The starting design was a 94-residue minibinder set against a Pseudomonadota protein annotated as "polyketide cyclase / dehydrase and lipid transport", or possibly one domain of it.

Target sequence: MPKVYNSIVVDAPVERVWSRIRNFHDFSWAPSLIKSCKKVGGGGGYSVGARRLLNGEFLDTLIAYSEIERRIMYSMDEGPSPVSSGEIYNYVGNLHLLPVTIDDTTFVEWSGSWESASTEAVEYMNTVYRSLLADLAAEFTSESRRSEWIDQ

Starting binder: DDEKRNLLTIRFRANEENLYVVYNYYDEDGDPVAEAKEYDKADEGFVDKALAEAKKKLLEILGIDSEEVYEKVRKAIEEAAEDNGVRTLGIRKR

Predicted complex (target, then binder):
């Protein structure tokens, strides 16, 4: 059973990091790799069965959601080569946040497992998860933040 | 939902090399959409390119064609790119 495991420390409290990523339909925290995220079907972003289409080619289904553990598990039902539905089977992704209490930061771990004879998918998924984690960390290292509301 | 359809959020995030502009809005079915564009800060025209796309989104999503709004967008682009920060504009058509 091929698998990948990647992790990073994000310089923010766990509740802030969880709040940013917990909506299955809001992938706007990783704009370097995720150029679009669209809801598929009727399920909301916190409900098992929610589906999303990323970049028009990754189709994911939320299969487990825990506020208490700060954990999201999902299947990747369709994807591009080398992770297409004809090349890999039963992909399960697992995103999990843990507090690093001594400095109030967040340990984020992201794993995937699937069935395949090919090793090309391992390097591909490592590249994907590392890019996503780097973006997540960068989301919280910005030195200046401002918001403005405009009514027209 | 009428109020959702009249909302566009634009988030500008930059690092030393790139500007990312993220559009969050709702489609005709009321479903959320998130789209991101990437601009190379070394490209001399990156501000104008980012502004042109934002103008297109404002018109297509909200029907807004307003120089006041465009000036706020340009300022947000320039400020985020300059200090490698985050700017967010929540825009509502009423």
């Amino acid at each position: 059973m091929p698998k990948v495991y990647n992790s990073i420390v994000v310089d923010a409290p766990v509740e802030r990091v969880w709040s940013r990523i917990r909506n299955f339909h809001d992938f706007s925290w990783a704009p370097s790799l995720i150029k679009s995220c669209k809801k598929v079907g009727g399920g909301g972003g916190y409900s098992v069965g929610a589906r999303r289409l990323l970049n028009g080619e990754f189709l994911d289904t939320l299969i487990a959601y825990s506020e208490i553990e700060r954990r999201i598990m999902y299947s990747m039902d369709e994807g591009p080569s080398p992770v297409s539905s004809g090349e890999i089977y039963n992909y399960v992704g697992n995103l999990h946040l843990l507090p690093v209490t001594i400095d109030d930061t967040t340990f984020v771990e992201w794993s995937g497992s699937w069935e395949s004879a090919s090793t090309e998918a391992v390097e591909y998924m490592n590249t994907v998860y590392r890019s996503l984690l780097a973006d997540l960390a960068a989301e919280f290292t910005s030195e200046s933040r401002r918001s403005e509301w405009i009514d027209q | 939902d009428d109020e959702k359809r009249n909302l566009l959020t634009i988030r500008f995030r930059a690092n030393e090399e790139n500007l990312y502009v993220v559009y969050n809005y709702y489609d005709e079915d009321g479903d959320p959409v998130a789209e991101a564009k990437e601009y190379d800060k070394a490209d001399e025209g990156f501000v104008d390119k980012a502004l042109a796309e934002a103008k297109k989104k404002l018109l297509e999503i909200l029907g807004i064609d307003s120089e006041e709004v465009y000036e706020k967008v340009r300022k947000a682009i320039e400020e985020a790119a300059e200090d490698n920060g985050v700017r967010t504009l929540g825009i509502r058509k009423r």

All structures and outcomes here were computed predictions, and experiments might tell a different story.

The binder sat on the target through strand pairing. Its fourth strand, from Val86 to Arg92, ran along the target's C-terminal strand, Ser144 to Gln152, while its third paired with target Lys35 and Cys37. Binder Arg13, Tyr20 and Val22 gathered around a target loop containing Pro31, and binder Arg11 and Arg13 formed salt bridges with an acidic patch on a target helix. This design was the first lead.

## Candidate 1: I91M

Replacing binder Ile91 with methionine left predicted binding essentially unchanged. Both hydrophobic side chains rested against target Ile150. Elsewhere, binder Tyr20 gained a hydrogen bond to target Ser32 and binder Asp83 settled against target Ser144, without evident benefit. The replacement was not kept.

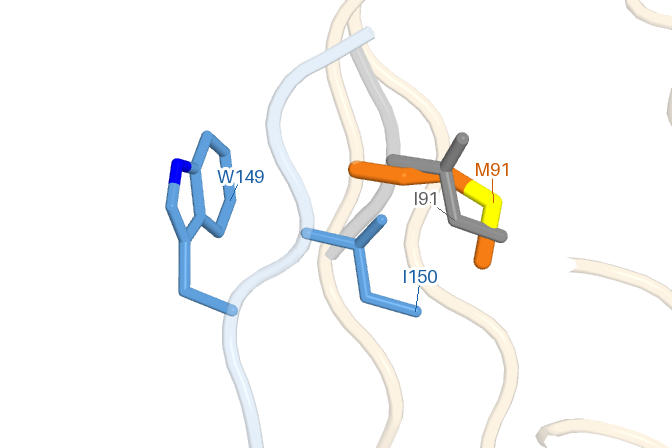
I91M is shown with the old side chain in gray, the new one in orange, and target Trp149 and Ile150 in blue. Dashes in these pictures mark polar contacts in a single prediction; the text counts only contacts that most of the models share.

## Candidate 2: Y20H

Y20H brought a large predicted loss and was dropped. Tyrosine on the binder's second strand had covered target Pro31 and Ser32, whereas the histidine variant could not be placed reliably. A smaller, more polar ring may be a poor partner for proline's nonpolar surface.

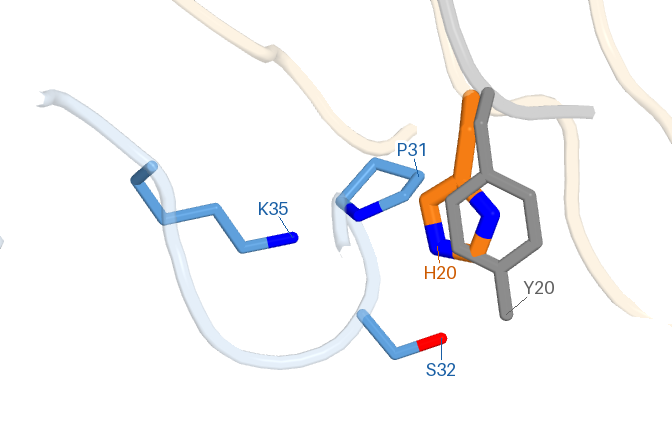
Y20H is shown beside target Pro31, Ser32 and Lys35.

## Candidate 3: V33I

V33I was level with the current lead by the score and was set aside. Valine on the third strand had only grazed target Cys37 and Lys38, and isoleucine brushed Cys37 alone, so the extra carbon apparently found little to bury.

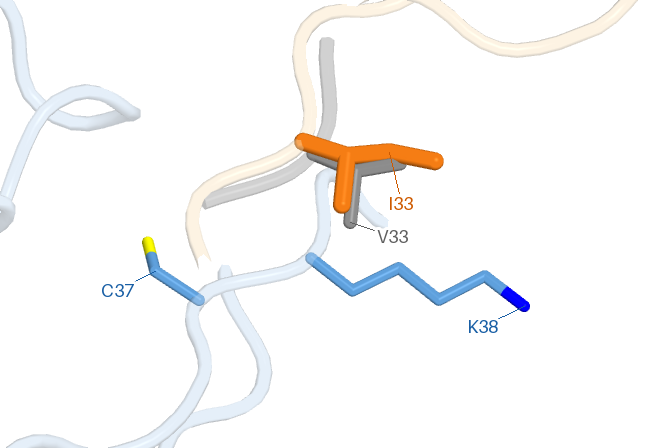
V33I appears with target Cys37 and Lys38.

## Candidate 4: T88D

T88D gave neither a predicted gain nor a loss. Aspartate preserved the backbone pairing with target Arg146 and Glu148 and the contact with Ser147, to which it added a hydrogen bond. The cost of stripping water from a carboxylate may have offset that bond. Threonine stayed.

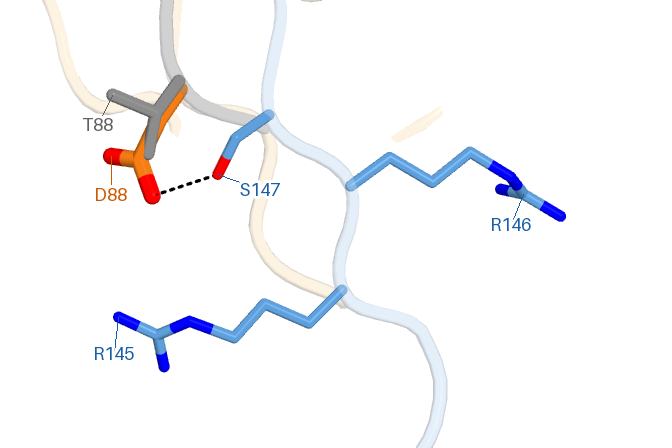
T88D is shown against target Arg145, Arg146 and Ser147.

## Candidate 5: V69L

With V69L, predicted binding held steady, and the lead stood. Valine on the binder's second helix had leaned on target Gln152, while leucine only skimmed that residue and Ile150. Binder Leu7 also lost contact with target Trp149, suggesting that neither original contact was decisive.

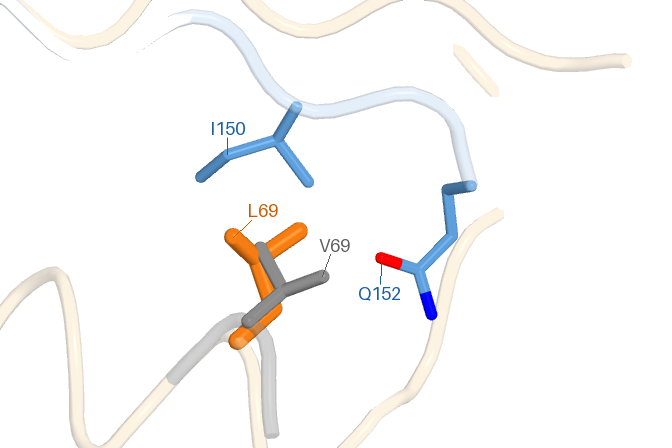
V69L appears near target Ile150 and Gln152.

## Candidate 6: Y20S

Y20S was predicted to weaken binding severely and was rejected. As with histidine, no dependable pose emerged, so the new contacts could not be read. Serine was presumably too small and polar to replace the ring over target Pro31 and Ser32.

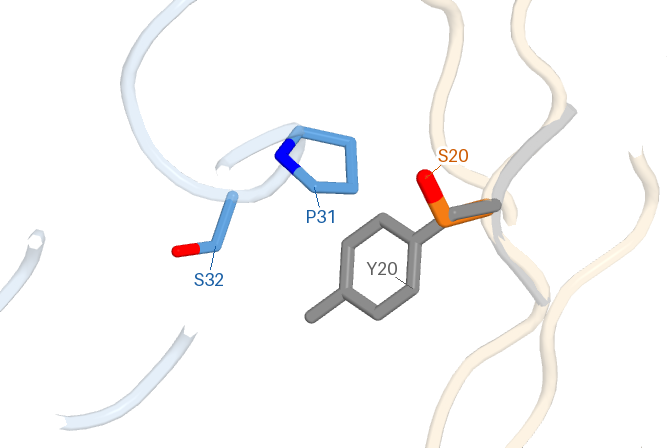
Y20S is laid onto the earlier design's pose, with target Pro31 and Ser32.

## Candidate 7: K72E

The charge reversal K72E made no appreciable difference to the score and was not adopted. A salt bridge to target Glu148 gave way to neighbouring negative charges, while contact with target Ile150 survived. Water may have screened the charges enough that neither attraction nor repulsion counted for much.

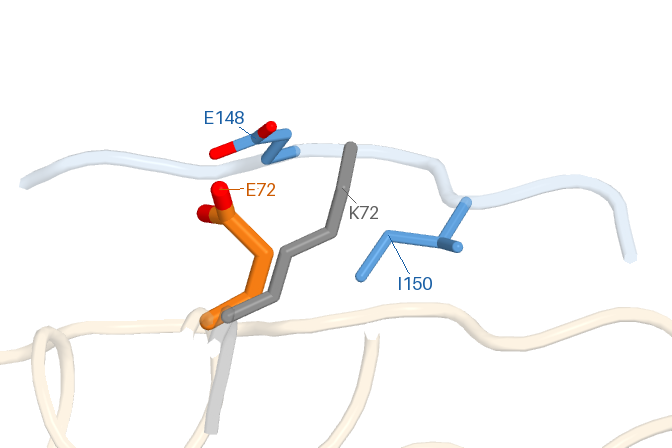
K72E is shown with target Glu148 and Ile150.

## Candidate 8: P32Y

Predicted binding was about the same after P32Y, so proline remained. It had lain against target Lys39, whereas tyrosine contacted and hydrogen-bonded to target Asp26. Binder Asp31 also lost its packing against Lys39, making this look like an even trade.

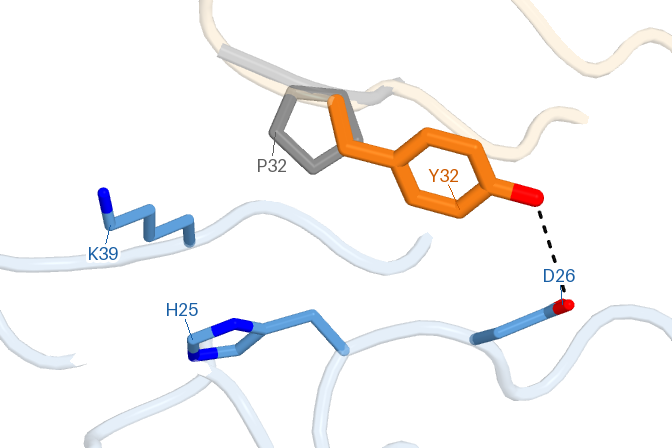
P32Y appears among target His25, Asp26 and Lys39.

## Candidate 9: Y20F

Y20F roughly matched the current lead by the score, without displacing it. Phenylalanine covered target Pro31 and Ser32 as tyrosine had. Together with the histidine and serine results, this implied that the position needed a large, mostly nonpolar ring and could spare the hydroxyl.

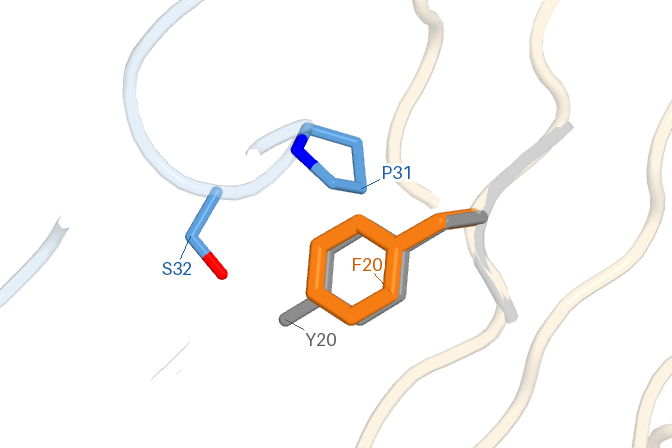
Y20F is shown beside target Pro31 and Ser32.

## Candidate 10: V86L

V86L was neutral for predicted binding and went no further. Leucine reproduced valine's backbone bonds to target Ser144 and Arg146 and its contact with Arg145. The hydrogen bond from binder Tyr20 to target Ser32 appeared again, still with no evident advantage.

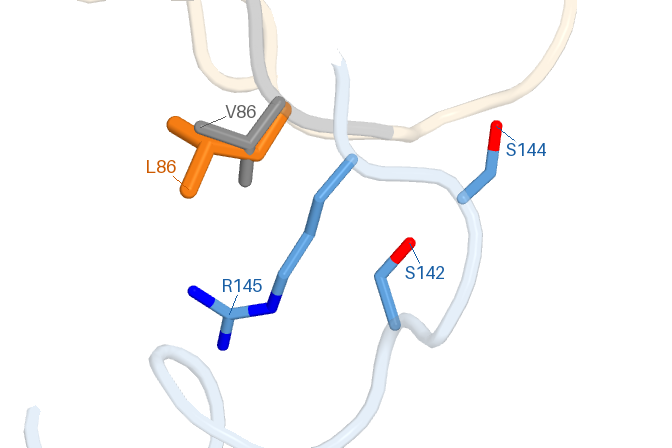
V86L appears with target Ser142, Ser144 and Arg145.

## Candidate 11: A34Q

A34Q was predicted to strengthen binding, and this candidate became the current lead. Alanine on the third strand had offered only backbone pairing with target Cys37. Glutamine kept that pairing, nestled against target Phe27, Ser28 and Cys37, and hydrogen-bonded to the backbone of Phe27 and Ser28. Loops often leave backbone groups unpaired, and an amide on a long side chain seemed well suited to reach them.

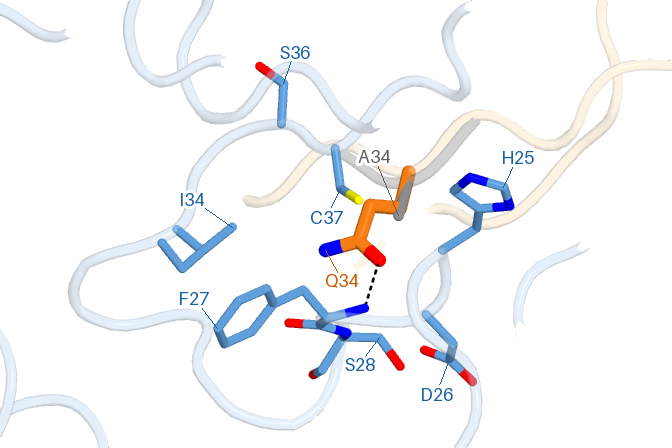
A34Q is shown with surrounding target residues, including Phe27, Ser28 and Cys37.

## Candidate 12: N24Q

Adding N24Q produced a further predicted gain, and it was carried forward with A34Q. Asparagine on the second strand had scarcely reached target Asp26 and Ser28. Glutamine hydrogen-bonded to both and lay against Ser28. Since the two residues share an amide, the benefit probably came from the reach of an extra methylene.

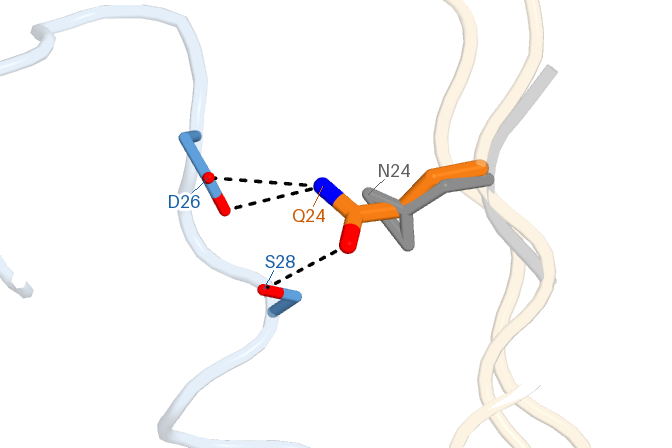
N24Q appears beside target Asp26 and Ser28.

## Candidate 13: A36Q

A36Q was inferior to the current lead by the score and was discarded. Glutamine retained alanine's contacts with target Pro31 and Lys35, including the strand pairing, and added a hydrogen bond to the Pro31 backbone. Binder Val22, however, lost touch with Pro31. The long side chain may have crowded this spot, though the contacts alone did not settle the cause.

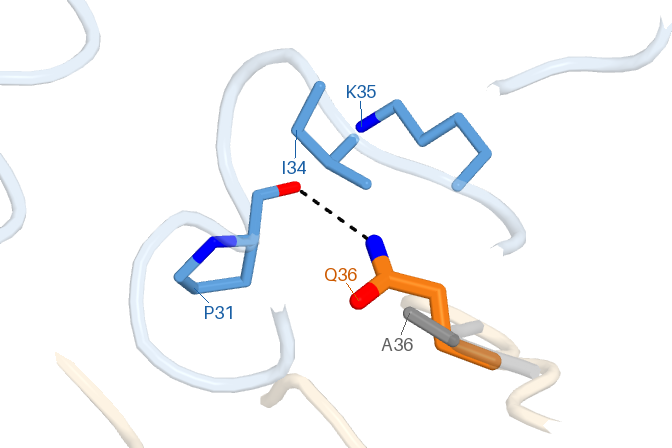
A36Q is shown with target Pro31, Ile34 and Lys35.

## Candidate 14: E35P

E35P had little effect on predicted binding and was not retained. Both residues made only glancing contact with target Lys35. Binder Gln34 exchanged its hydrogen bond to the target's Ser28 backbone for one to the His25 backbone and eased away from Phe27, while binder Pro32 left target Lys39. Proline often disturbs strands, but these shifts appeared tolerable.

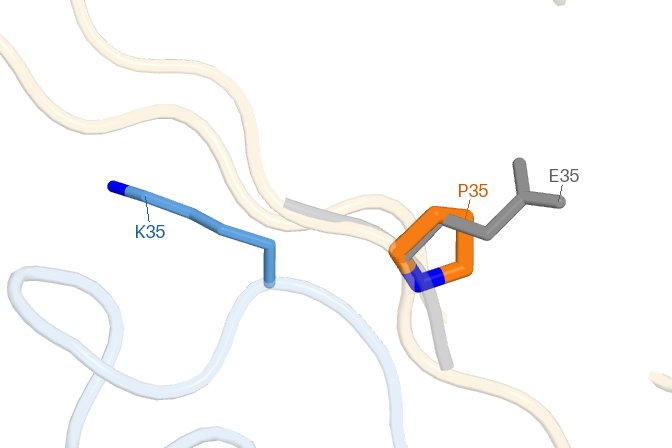
E35P appears next to target Lys35.

## Candidate 15: R13L

R13L was predicted to diminish binding, so arginine stayed. From the first strand, it had formed salt bridges with target Asp135 and Glu139, hydrogen-bonded to the backbone of Trp29 and Asp135, and rested on Pro31. Leucine merely brushed Pro31 and Glu139. Trading that network for a nonpolar group beside an acidic patch was the likely cost.

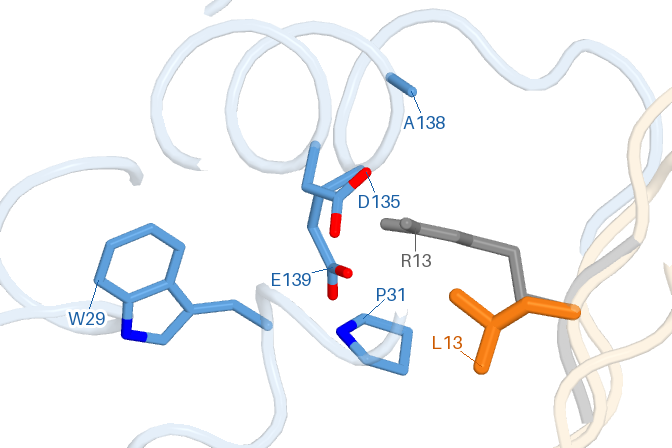
R13L is shown with target Trp29, Pro31, Asp135, Ala138 and Glu139.

## Candidate 16: R13Q/V33L

The pair R13Q/V33L scored about even with the current lead, and neither replacement was kept. Gln13 lost the arginine network much as leucine had. Meanwhile, binder Leu33 made firmer contact with target Lys38, and binder Arg11 gained a hydrogen bond to the target's Ser28 backbone. These additions may have compensated, or glutamine may have suited the polar surroundings better than leucine; the pair could not distinguish these explanations.

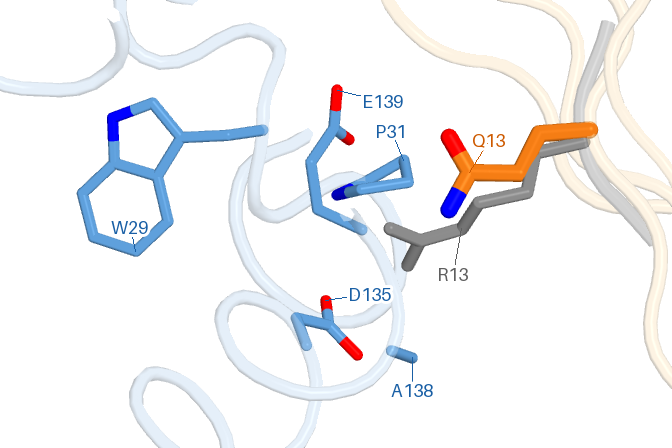
R13Q appears with target Trp29, Pro31, Asp135, Ala138 and Glu139.

## Candidate 17: A36T/V86Q

Together, A36T/V86Q were predicted to boost binding, and both entered the lead. Each preserved its strand pairing. Thr36 kept alanine's contacts with target Pro31 and Lys35 and added a hydrogen bond to the Ile34 backbone. Gln86 gave up valine's contact with target Arg145 and bonded to the Glu139 backbone.

Binder Arg13 also settled against Glu139, while binder Arg11 lost both its salt bridge to that residue and its unfavorable proximity to target Arg145. Binder Val22 left target Pro31, as it had with A36Q, so that loss did not rule out a gain. Neither replacement was tried alone, and the credit could not be divided.

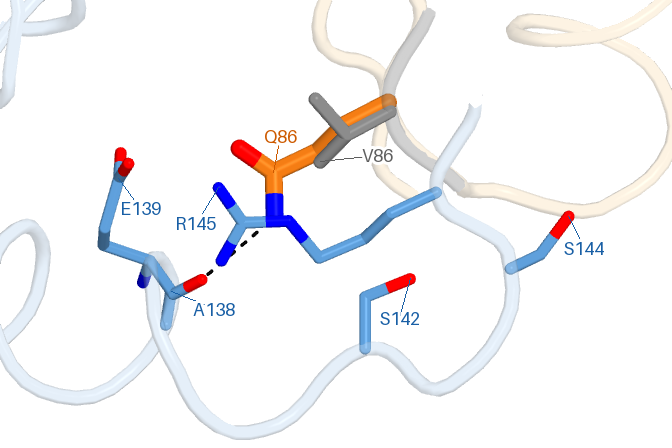
V86Q is shown with nearby target residues, including Glu139, Ser144 and Arg145.

## The resulting design

The best design overall carried N24Q/A34Q/A36T/V86Q and was far superior to the start by the score, with a confidently predicted interface.

Final binder: DDEKRNLLTIRFRANEENLYVVYQYYDEDGDPVQETKEYDKADEGFVDKALAEAKKKLLEILGIDSEEVYEKVRKAIEEAAEDNGQRTLGIRKR

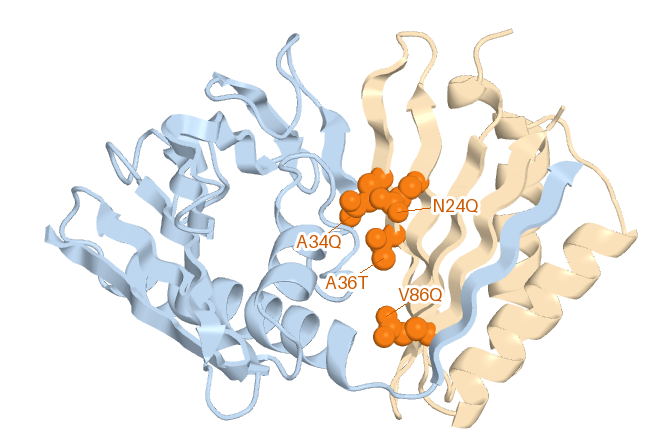
The whole final complex is shown with the target in pale blue, the binder in pale orange, and side chains that differ from the start as orange spheres.

The predictions favored a binder that paired with two target strands, through binder positions 34 and 36 on one side and 86, 88, 90 and 92 on the other. On that frame, they favored tyrosine or phenylalanine at 20 to cover target Pro31, and glutamines at 24 and 34 to reach the target loop from Asp26 to Ser28. Arginine suited position 13, facing the acidic helix, although glutamine was tolerated alongside V33L. Compact threonine at 36 and glutamine at 86 helped as a pair. Every retained replacement offered an uncharged polar side chain that made new hydrogen bonds, mostly to target backbone.

The choices to avoid were a small or more polar residue at binder position 20, leucine at 13 and glutamine at 36, where an added hydrogen bond still came with a predicted loss. Swapping one hydrophobic side chain for another at 33, 69, 86 or 91 offered little.